User: The target is a Cytophagales PIN domain nuclease from a toxin-antitoxin system.

Target sequence: MPLLLDTHALLWFIGGDNQLSAQARKLIEDPSNRVMVSTISLVEMTIKIKLNKLSLKKPLNEIYRDIRSAFIEVLPISPSHLIEYQNVPLYAEHRDPFDRLIIATAVVEKPEVISLDPKFQYYKDLVDIRW

Starting minibinder: SEKEKRAKMRELFKLAKQDVEDTRDDLKKWLAMLKKDLKAAAGDGELSFDLEFTISNVQLGIAALNVMIKITEKQIAAQ

Structure prediction before any mutation:
């Protein structure tokens, strides 16, 4: 089963954080599942770490190392993802361009999206969301 | 009214554009620091490889954000 982690799900998994649900952790750890994260999530993490909005201060290369060790595929941003980005609705309550590109990626790639973010529910008719 | 709805959407797209521009600008600053780190990592083949891979992905992110800015500019103009 193809899975696409949002940024928080990735961070909680790599960090061993209990905010990741038991179901989400079981899905991510199942070797039969193809687990992916978008390059845009890595971009977002880099910014948050630099701005000290995350509790961990890690070089980006160490984050990539942890992702590779967990067998998580880094999915590059493709022209198809950017074309679909134009179709992702903009809501007053949800303007985050990172999340909107993650939604666009999921419309194209058709994974199960692993996310707790209640704002992703605006897009439940476009993408399948699991937690 | 329709005029009021369009004005509200125009302002939302302007805010979204600023968010993407701020992100792109932060990445450009980080890219400069990563390139400096790569130069300083001379002689550490493993660290150099990881930094080069990171730099490549950040560069692709900047390019994607520039496209998203152009898309948002068109959406603003369409309001």

All structures and outcomes here are computed predictions, with no experimental confirmation.

For the first round, describe the change in predicted affinity resulting from p.Met33Trp in the binder.

Model: Predicted affinity holds steady. Met33, on the binder's first helix, only grazes target Lys50, while tryptophan rests against it. The fuller contact brings no clear benefit, so the starting design remains the parent.

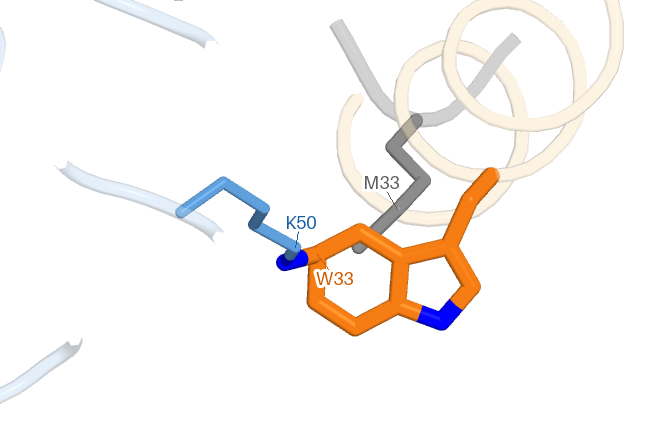
Close-up of p.Met33Trp beside target Lys50, with the old side chain in gray, the new one in orange and the target in blue. Dashes in these pictures mark polar contacts in a single prediction; some don't hold up in repeat predictions, and the text doesn't count them.

User: Does p.Ile71Pro improve predicted binding?

Model: No, it is predicted to bind worse. Ile71, on the binder's second helix, lies against target Tyr85 and Gln86, and the proline variant cannot be placed reliably. Proline lacks a backbone amide hydrogen, so it may disturb the helix as well as remove packing. The parent stays.

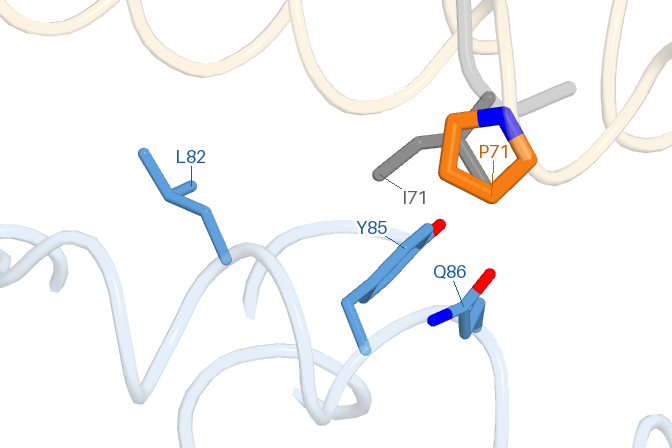
Binder p.Ile71Pro with target Leu82, Tyr85 and Gln86.

User: Is the p.Met9Phe variant predicted to be a poorer binder than the parent?

Model: Yes, a poorer predicted binder, and it is dropped. Met9, early in the binder's first helix, just brushes target Leu90. With phenylalanine the modelled complex is uncertain, so the contacts cannot explain the loss.

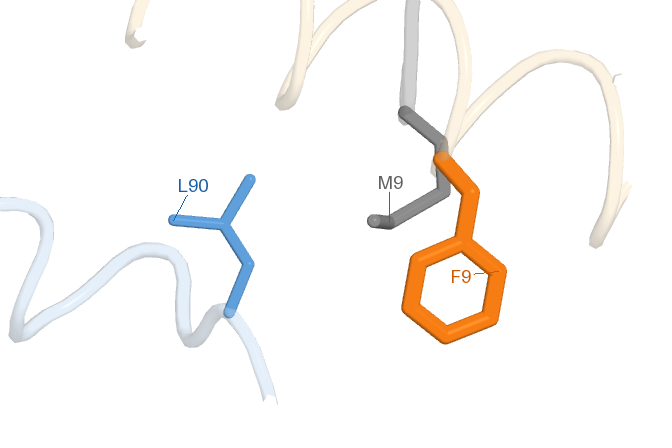
Binder p.Met9Phe beside target Leu90.

User: Describe the change in predicted affinity resulting from p.Thr54His together with p.Ala64Trp.

Model: Predicted affinity holds steady. On the binder's second helix, His54 meets target Tyr64 as threonine does, and Trp64 extends alanine's contact with target Ile77 to Pro79 and Leu82. Binder Leu12 gains target Leu90, but binder Glu46 and Asp50 lose their salt bridges to target Arg65. Gains and losses may cancel, and neither mutation is kept.

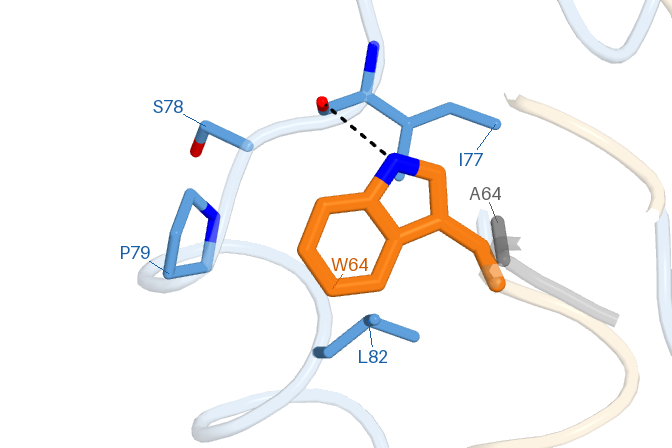
Binder p.Ala64Trp with target Ile77, Ser78, Pro79 and Leu82.

User: Quick question: does p.Phe13Ile improve predicted binding?

Model: No, it is predicted to bind far worse. Phe13, on the binder's first helix, leans on target Leu90, whereas the isoleucine variant has no dependable binding arrangement. Both side chains are hydrophobic, so the ring's shape or reach probably matters. The parent keeps phenylalanine.

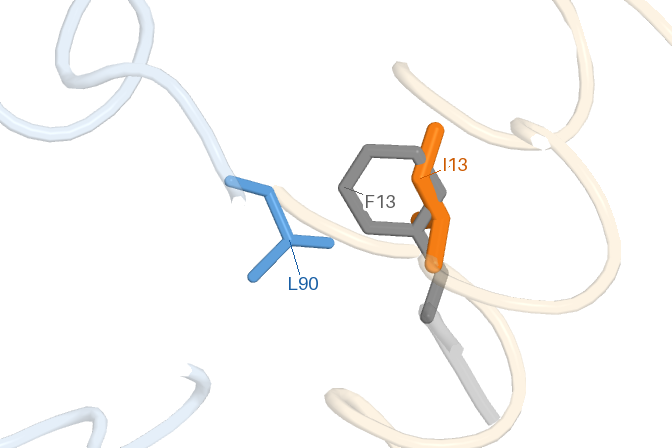
Binder p.Phe13Ile beside target Leu90.

User: Is the p.Met9Ile variant expected to be a poorer binder than the parent?

Model: Yes, a poorer one in the prediction. Binder Met9's light touch on target Leu90 again gives way to an uncertain complex. Perhaps flexible methionine fits where a ring or a branched chain does not, though such a faint contact explains little. Methionine stays.

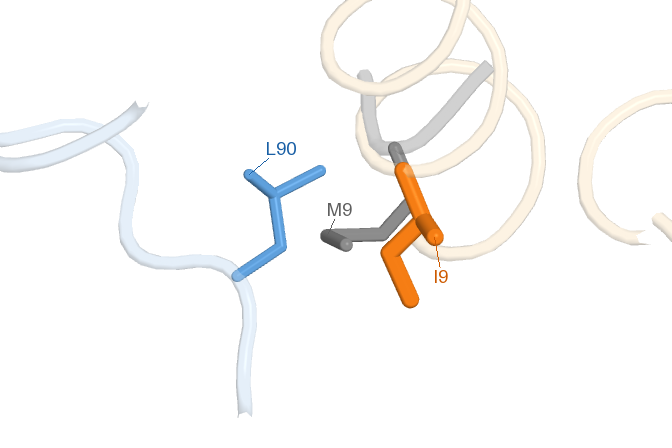
Binder p.Met9Ile beside target Leu90.

User: How does predicted affinity change with p.Thr23Met plus p.Gln75Lys?

Model: Predicted affinity stays level. On the binder's first helix, Met23 keeps threonine's contact with target Phe98 and trades Ile47 for Pro97. On the second, Lys75 preserves glutamine's hydrogen bond to the backbone of target Gln86 and also lies against that residue. Binder Leu12 gains target Leu90, while binder Glu46, Thr54 and Asn57 lose packing with target Arg65, Tyr64 and Thr39, respectively. The parent is unchanged.

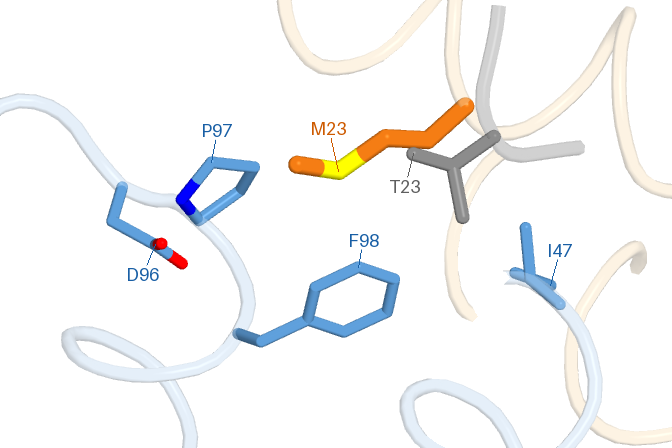
Binder p.Thr23Met with target Ile47, Asp96, Pro97 and Phe98.

User: Do p.Met9Glu and p.Phe13Tyr together improve predicted binding?

Model: No, predicted binding is worse, and the pair is dropped. Binder Glu9 loses methionine's faint contact with target Leu90, although binder Tyr13 meets that leucine as phenylalanine does and binder Leu12 joins in. A charge near this hydrophobic spot may be unfavorable, but the round cannot separate the mutations.

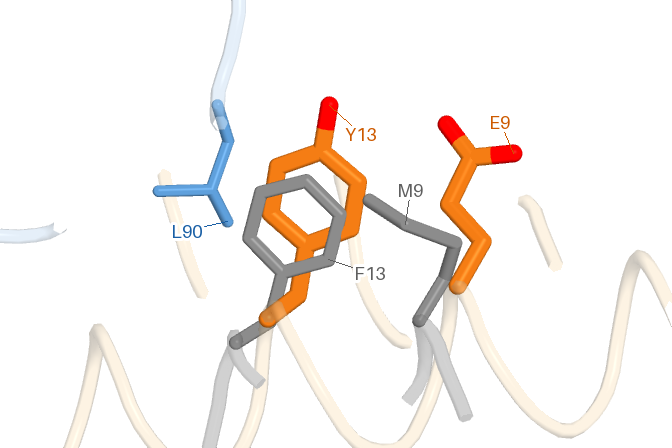
Binder p.Met9Glu and p.Phe13Tyr with target Leu90.

User: Is the p.Leu60Met variant predicted to be a poorer binder than the parent?

Model: No, it is a better predicted binder. Leu60, on the binder's second helix, has no consistent target contact, but methionine settles against target Thr39, Pro76 and Ile77. Its longer, unbranched chain seems to reach a patch that leucine misses. Binder Leu12 also gains target Leu90, and binder Trp30 gains target Leu51. This variant becomes the parent.

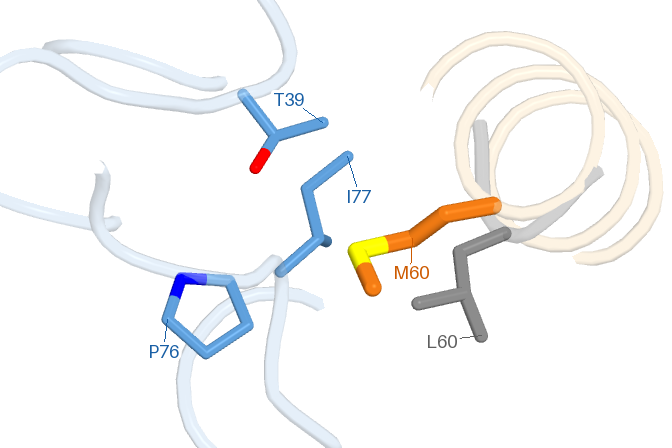
Binder p.Leu60Met with target Thr39, Pro76 and Ile77.

User: Describe the change in predicted affinity resulting from p.Gln75Tyr.

Model: Predicted affinity falls sharply. Gln75, near the binder's C terminus, hydrogen-bonds to the backbone of target Gln86, and with tyrosine no trustworthy complex emerges. Lysine keeps that bond in the earlier pair, which suggests that a slender, flexible donor fits better than a bulky ring. Glutamine stays.

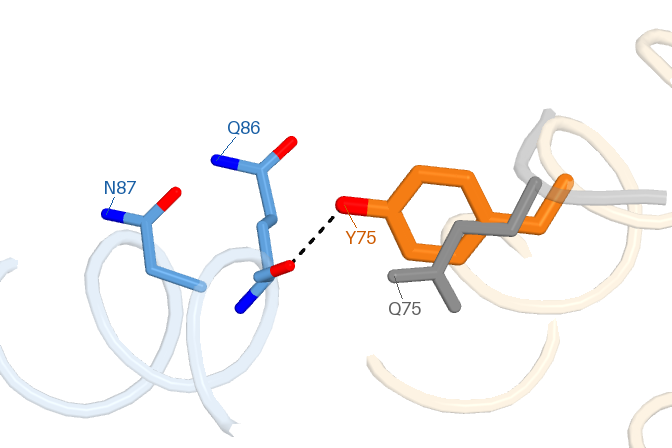
Binder p.Gln75Tyr with target Gln86 and Asn87.

User: Does p.Ile71Asn make predicted binding stronger?

Model: No, predicted binding is far weaker. Binder Asn71 still touches target Gln86 and adds a hydrogen bond to the backbone of target Leu82, but it gives up isoleucine's contact with target Tyr85. Elsewhere, binder Met33 gains target Lys50 and binder Trp30 loses target Leu51. Taken with proline, this suggests a need for a hydrophobic, helix-compatible residue, which a new hydrogen bond cannot replace. The parent stays.

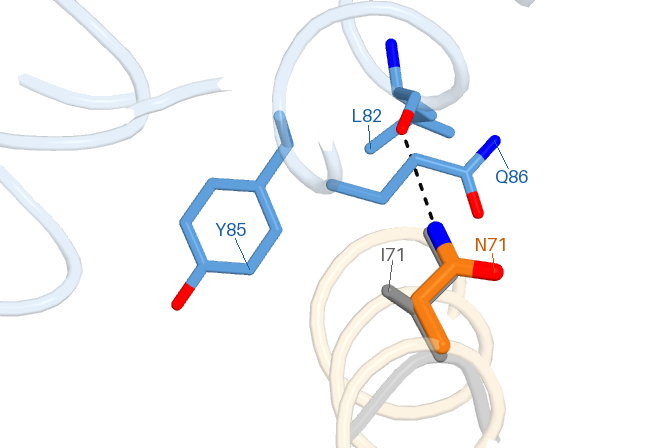
Binder p.Ile71Asn with target Leu82, Tyr85 and Gln86.

User: Is the p.Thr54Met variant expected to be a poorer binder than the parent?

Model: No, it is predicted to be a better binder. The parent's Thr54 only skims target Tyr64, whereas methionine lies across target Leu60, Asn61 and Tyr64, plausibly burying more nonpolar surface. Target Arg68 also gains packing from binder Phe49 and a salt bridge from binder Asp50, although binder Trp30 loses target Leu51. The mutation is carried forward.

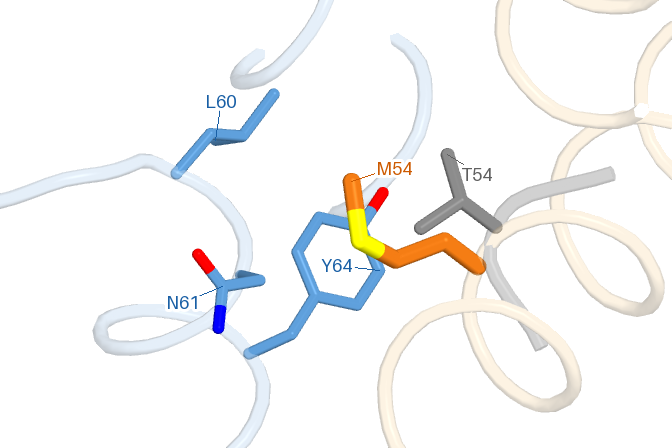
Binder p.Thr54Met with target Leu60, Asn61 and Tyr64.

User: What happens to predicted affinity with p.Phe13Tyr alone?

Model: Predicted affinity holds steady. Either ring at binder position 13 rests on target Leu90, consistent with a preference for an aromatic side chain. This points toward p.Met9Glu as the cause of the earlier pair's loss, though the parent has changed since then. Phenylalanine stays.

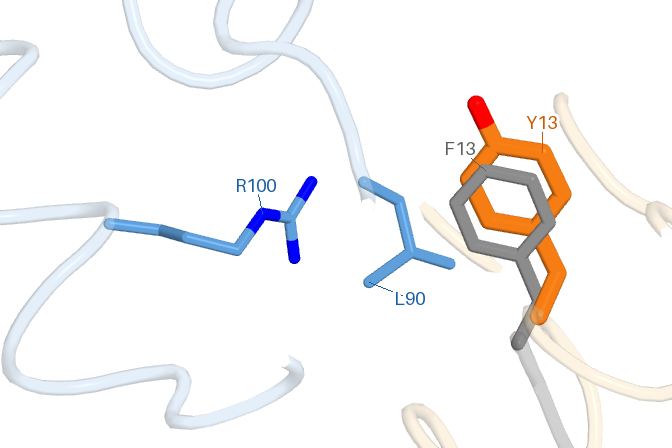
Binder p.Phe13Tyr with target Leu90 and Arg100.

User: Quick question: does p.Met60Gln improve predicted binding?

Model: No, predicted binding stays about the same. Binder Gln60 keeps the contact with target Thr39 and exchanges methionine's packing against target Pro76 and Ile77 for a hydrogen bond to the Ile77 backbone. Binder Phe53 also picks up target Val74. A polar chain of similar reach apparently serves as well, and the parent keeps methionine.

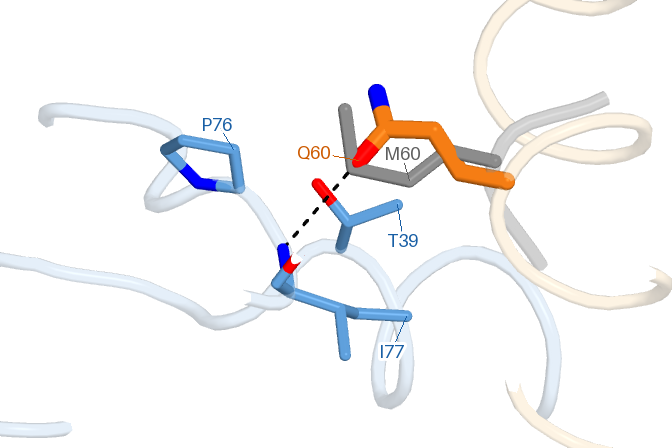
Binder p.Met60Gln with target Thr39, Pro76 and Ile77.

User: Is the p.Met60Phe variant predicted to be a poorer binder than the parent?

Model: Yes, a poorer predicted binder. Phenylalanine holds none of methionine's contacts with target Thr39, Pro76 and Ile77, although binder Leu65 gains target Phe98. Since leucine also misses this patch and glutamine reaches it, a flexible, slender shape seems more important than hydrophobicity. The mutation is dropped.

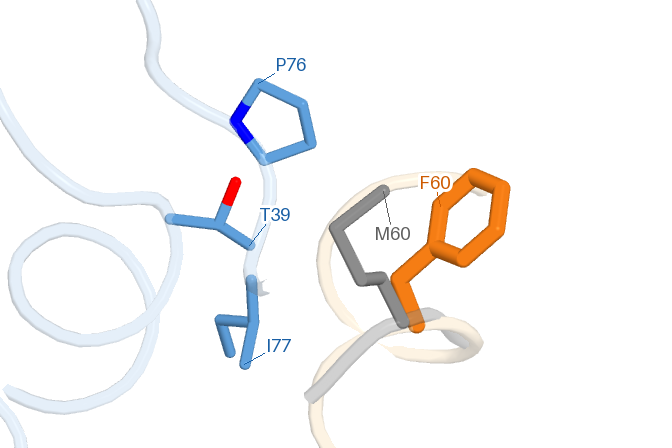
Binder p.Met60Phe with target Thr39, Pro76 and Ile77.

User: Describe the change in predicted affinity resulting from p.Ala16Val.

Model: Predicted affinity rises. In the parent, Ala16 on the first helix makes only glancing contact with target Arg95. Valine nestles against both target Leu90 and Arg95, probably filling space that alanine leaves open. This variant is the new parent.

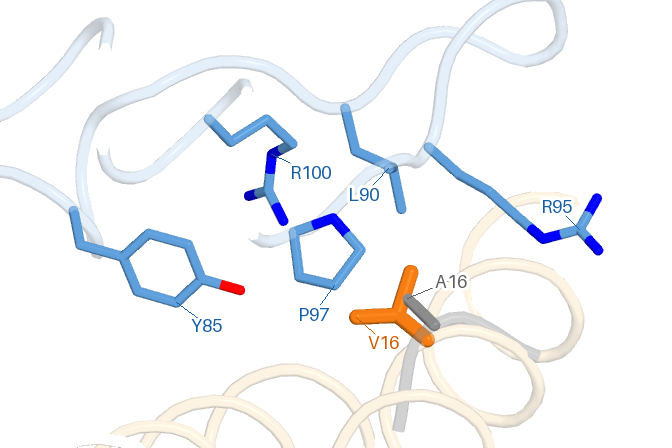
Binder p.Ala16Val with target Tyr85, Leu90, Arg95, Pro97 and Arg100.

User: Do p.Val16His and p.Trp30Val together improve predicted binding?

Model: Yes, predicted binding goes up. Where valine offers only packing, binder His16 hydrogen-bonds to target Tyr85, Arg100 and the Arg95 backbone, while fitting against target Leu90, Pro97 and Arg100. Its ring can both donate and accept hydrogen bonds, which seems to suit this partly polar site.

Further along the first helix, binder Val30 keeps tryptophan's contact with target Lys50 and trades target Thr46 and Leu60 for Ile47 and Leu51. Binder Leu12 gains target Tyr91 and Arg95, and binder Asp19 gains target Pro97. Binder Met9 and Thr23 lose target Leu90 and Ile47, respectively, and binder Asp50 loses a hydrogen bond to target Asn61. Both mutations are carried forward, and neither can be credited alone.

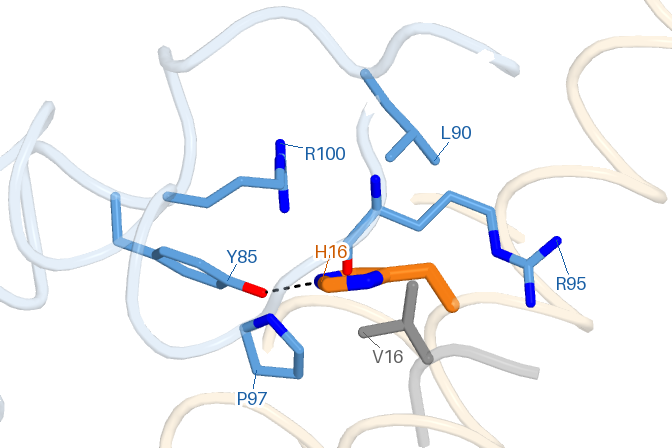
Binder p.Val16His with target Tyr85, Leu90, Arg95, Pro97 and Arg100.

User: Is the p.Leu47Val variant expected to be a poorer binder than the parent?

Model: No, an equivalent binder in the prediction. Leu47, early in the binder's second helix, sits against target Asn61, while the shorter valine merely grazes target Arg65. The leucine contact seems to contribute little. The parent stays.

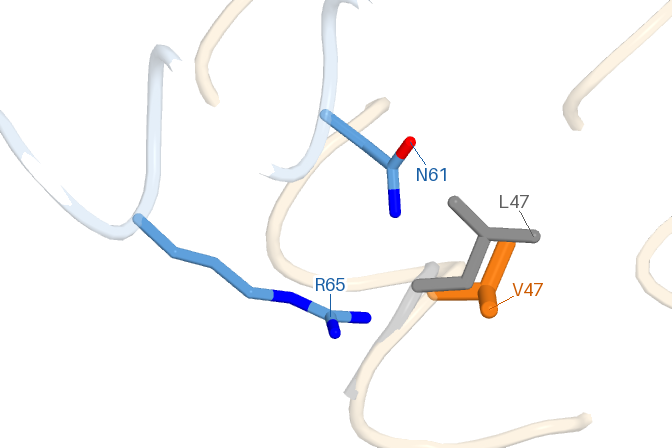
Binder p.Leu47Val with target Asn61 and Arg65.

User: Describe the change in predicted affinity resulting from p.Met54Val.

Model: Predicted affinity holds steady. Binder Val54 keeps target Tyr64 but not target Leu60 or Asn61. Binder Asp50 regains its hydrogen bond to target Asn61, while binder Asp26 loses target Ile47 and a salt bridge to target Lys53, and binder Phe49 loses target Arg68. Valine is about threonine's size, so methionine's earlier advantage may owe more to nonpolar character than to length. Methionine stays.

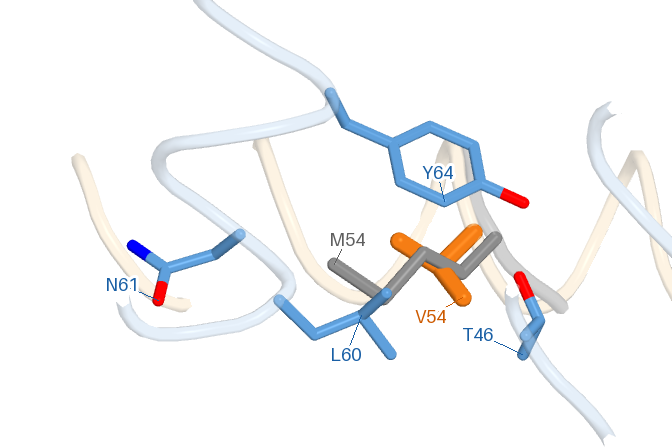
Binder p.Met54Val with target Thr46, Leu60, Asn61 and Tyr64.

User: Which design is best overall?

Model: The parent carrying p.Ala16His, p.Trp30Val, p.Thr54Met and p.Leu60Met. It is predicted to bind far better than the start, and its interface is modelled with confidence.

Final sequence: SEKEKRAKMRELFKLHKQDVEDTRDDLKKVLAMLKKDLKAAAGDGELSFDLEFMISNVQMGIAALNVMIKITEKQIAAQ

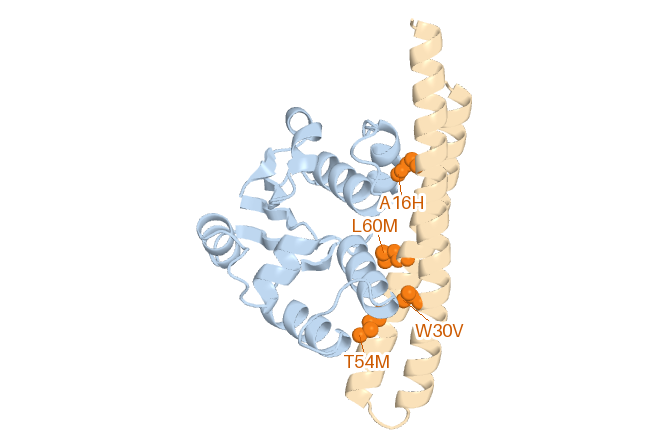
The whole final complex, with the target in pale blue, the binder in pale orange and the side chains that differ from the start as orange spheres.

User: What does this target want from a binder?

Model: On the binder's first helix, the predictions favor an aromatic ring at position 13 against target Leu90 and methionine at 9. At 16, valine beats alanine, and hydrogen-bonding histidine does better still when paired with valine at 30.

On the second helix, they favor a nonpolar side chain at 54 against target Tyr64, and flexible methionine or glutamine at 60 to reach target Thr39 and Ile77. They also favor isoleucine at 71 against target Tyr85 and a slender hydrogen-bond donor at 75 for the backbone of target Gln86.

Around these, binder Leu27 and Met68 cover hydrophobic target surface. Salt bridges link binder Asp19, Asp26 and Asp37 to target Arg95, Lys53 and Lys50, respectively, and binder Glu46 and Asp50 to the target's Arg65 and Arg68 patch. No round varies these binder residues, so their importance is inferred from the modelled structure.

The predictions disfavor phenylalanine, isoleucine and probably glutamate at binder position 9, leucine or phenylalanine at 60, and proline at 71. The largest predicted losses come from isoleucine at 13, asparagine at 71 and tyrosine at 75.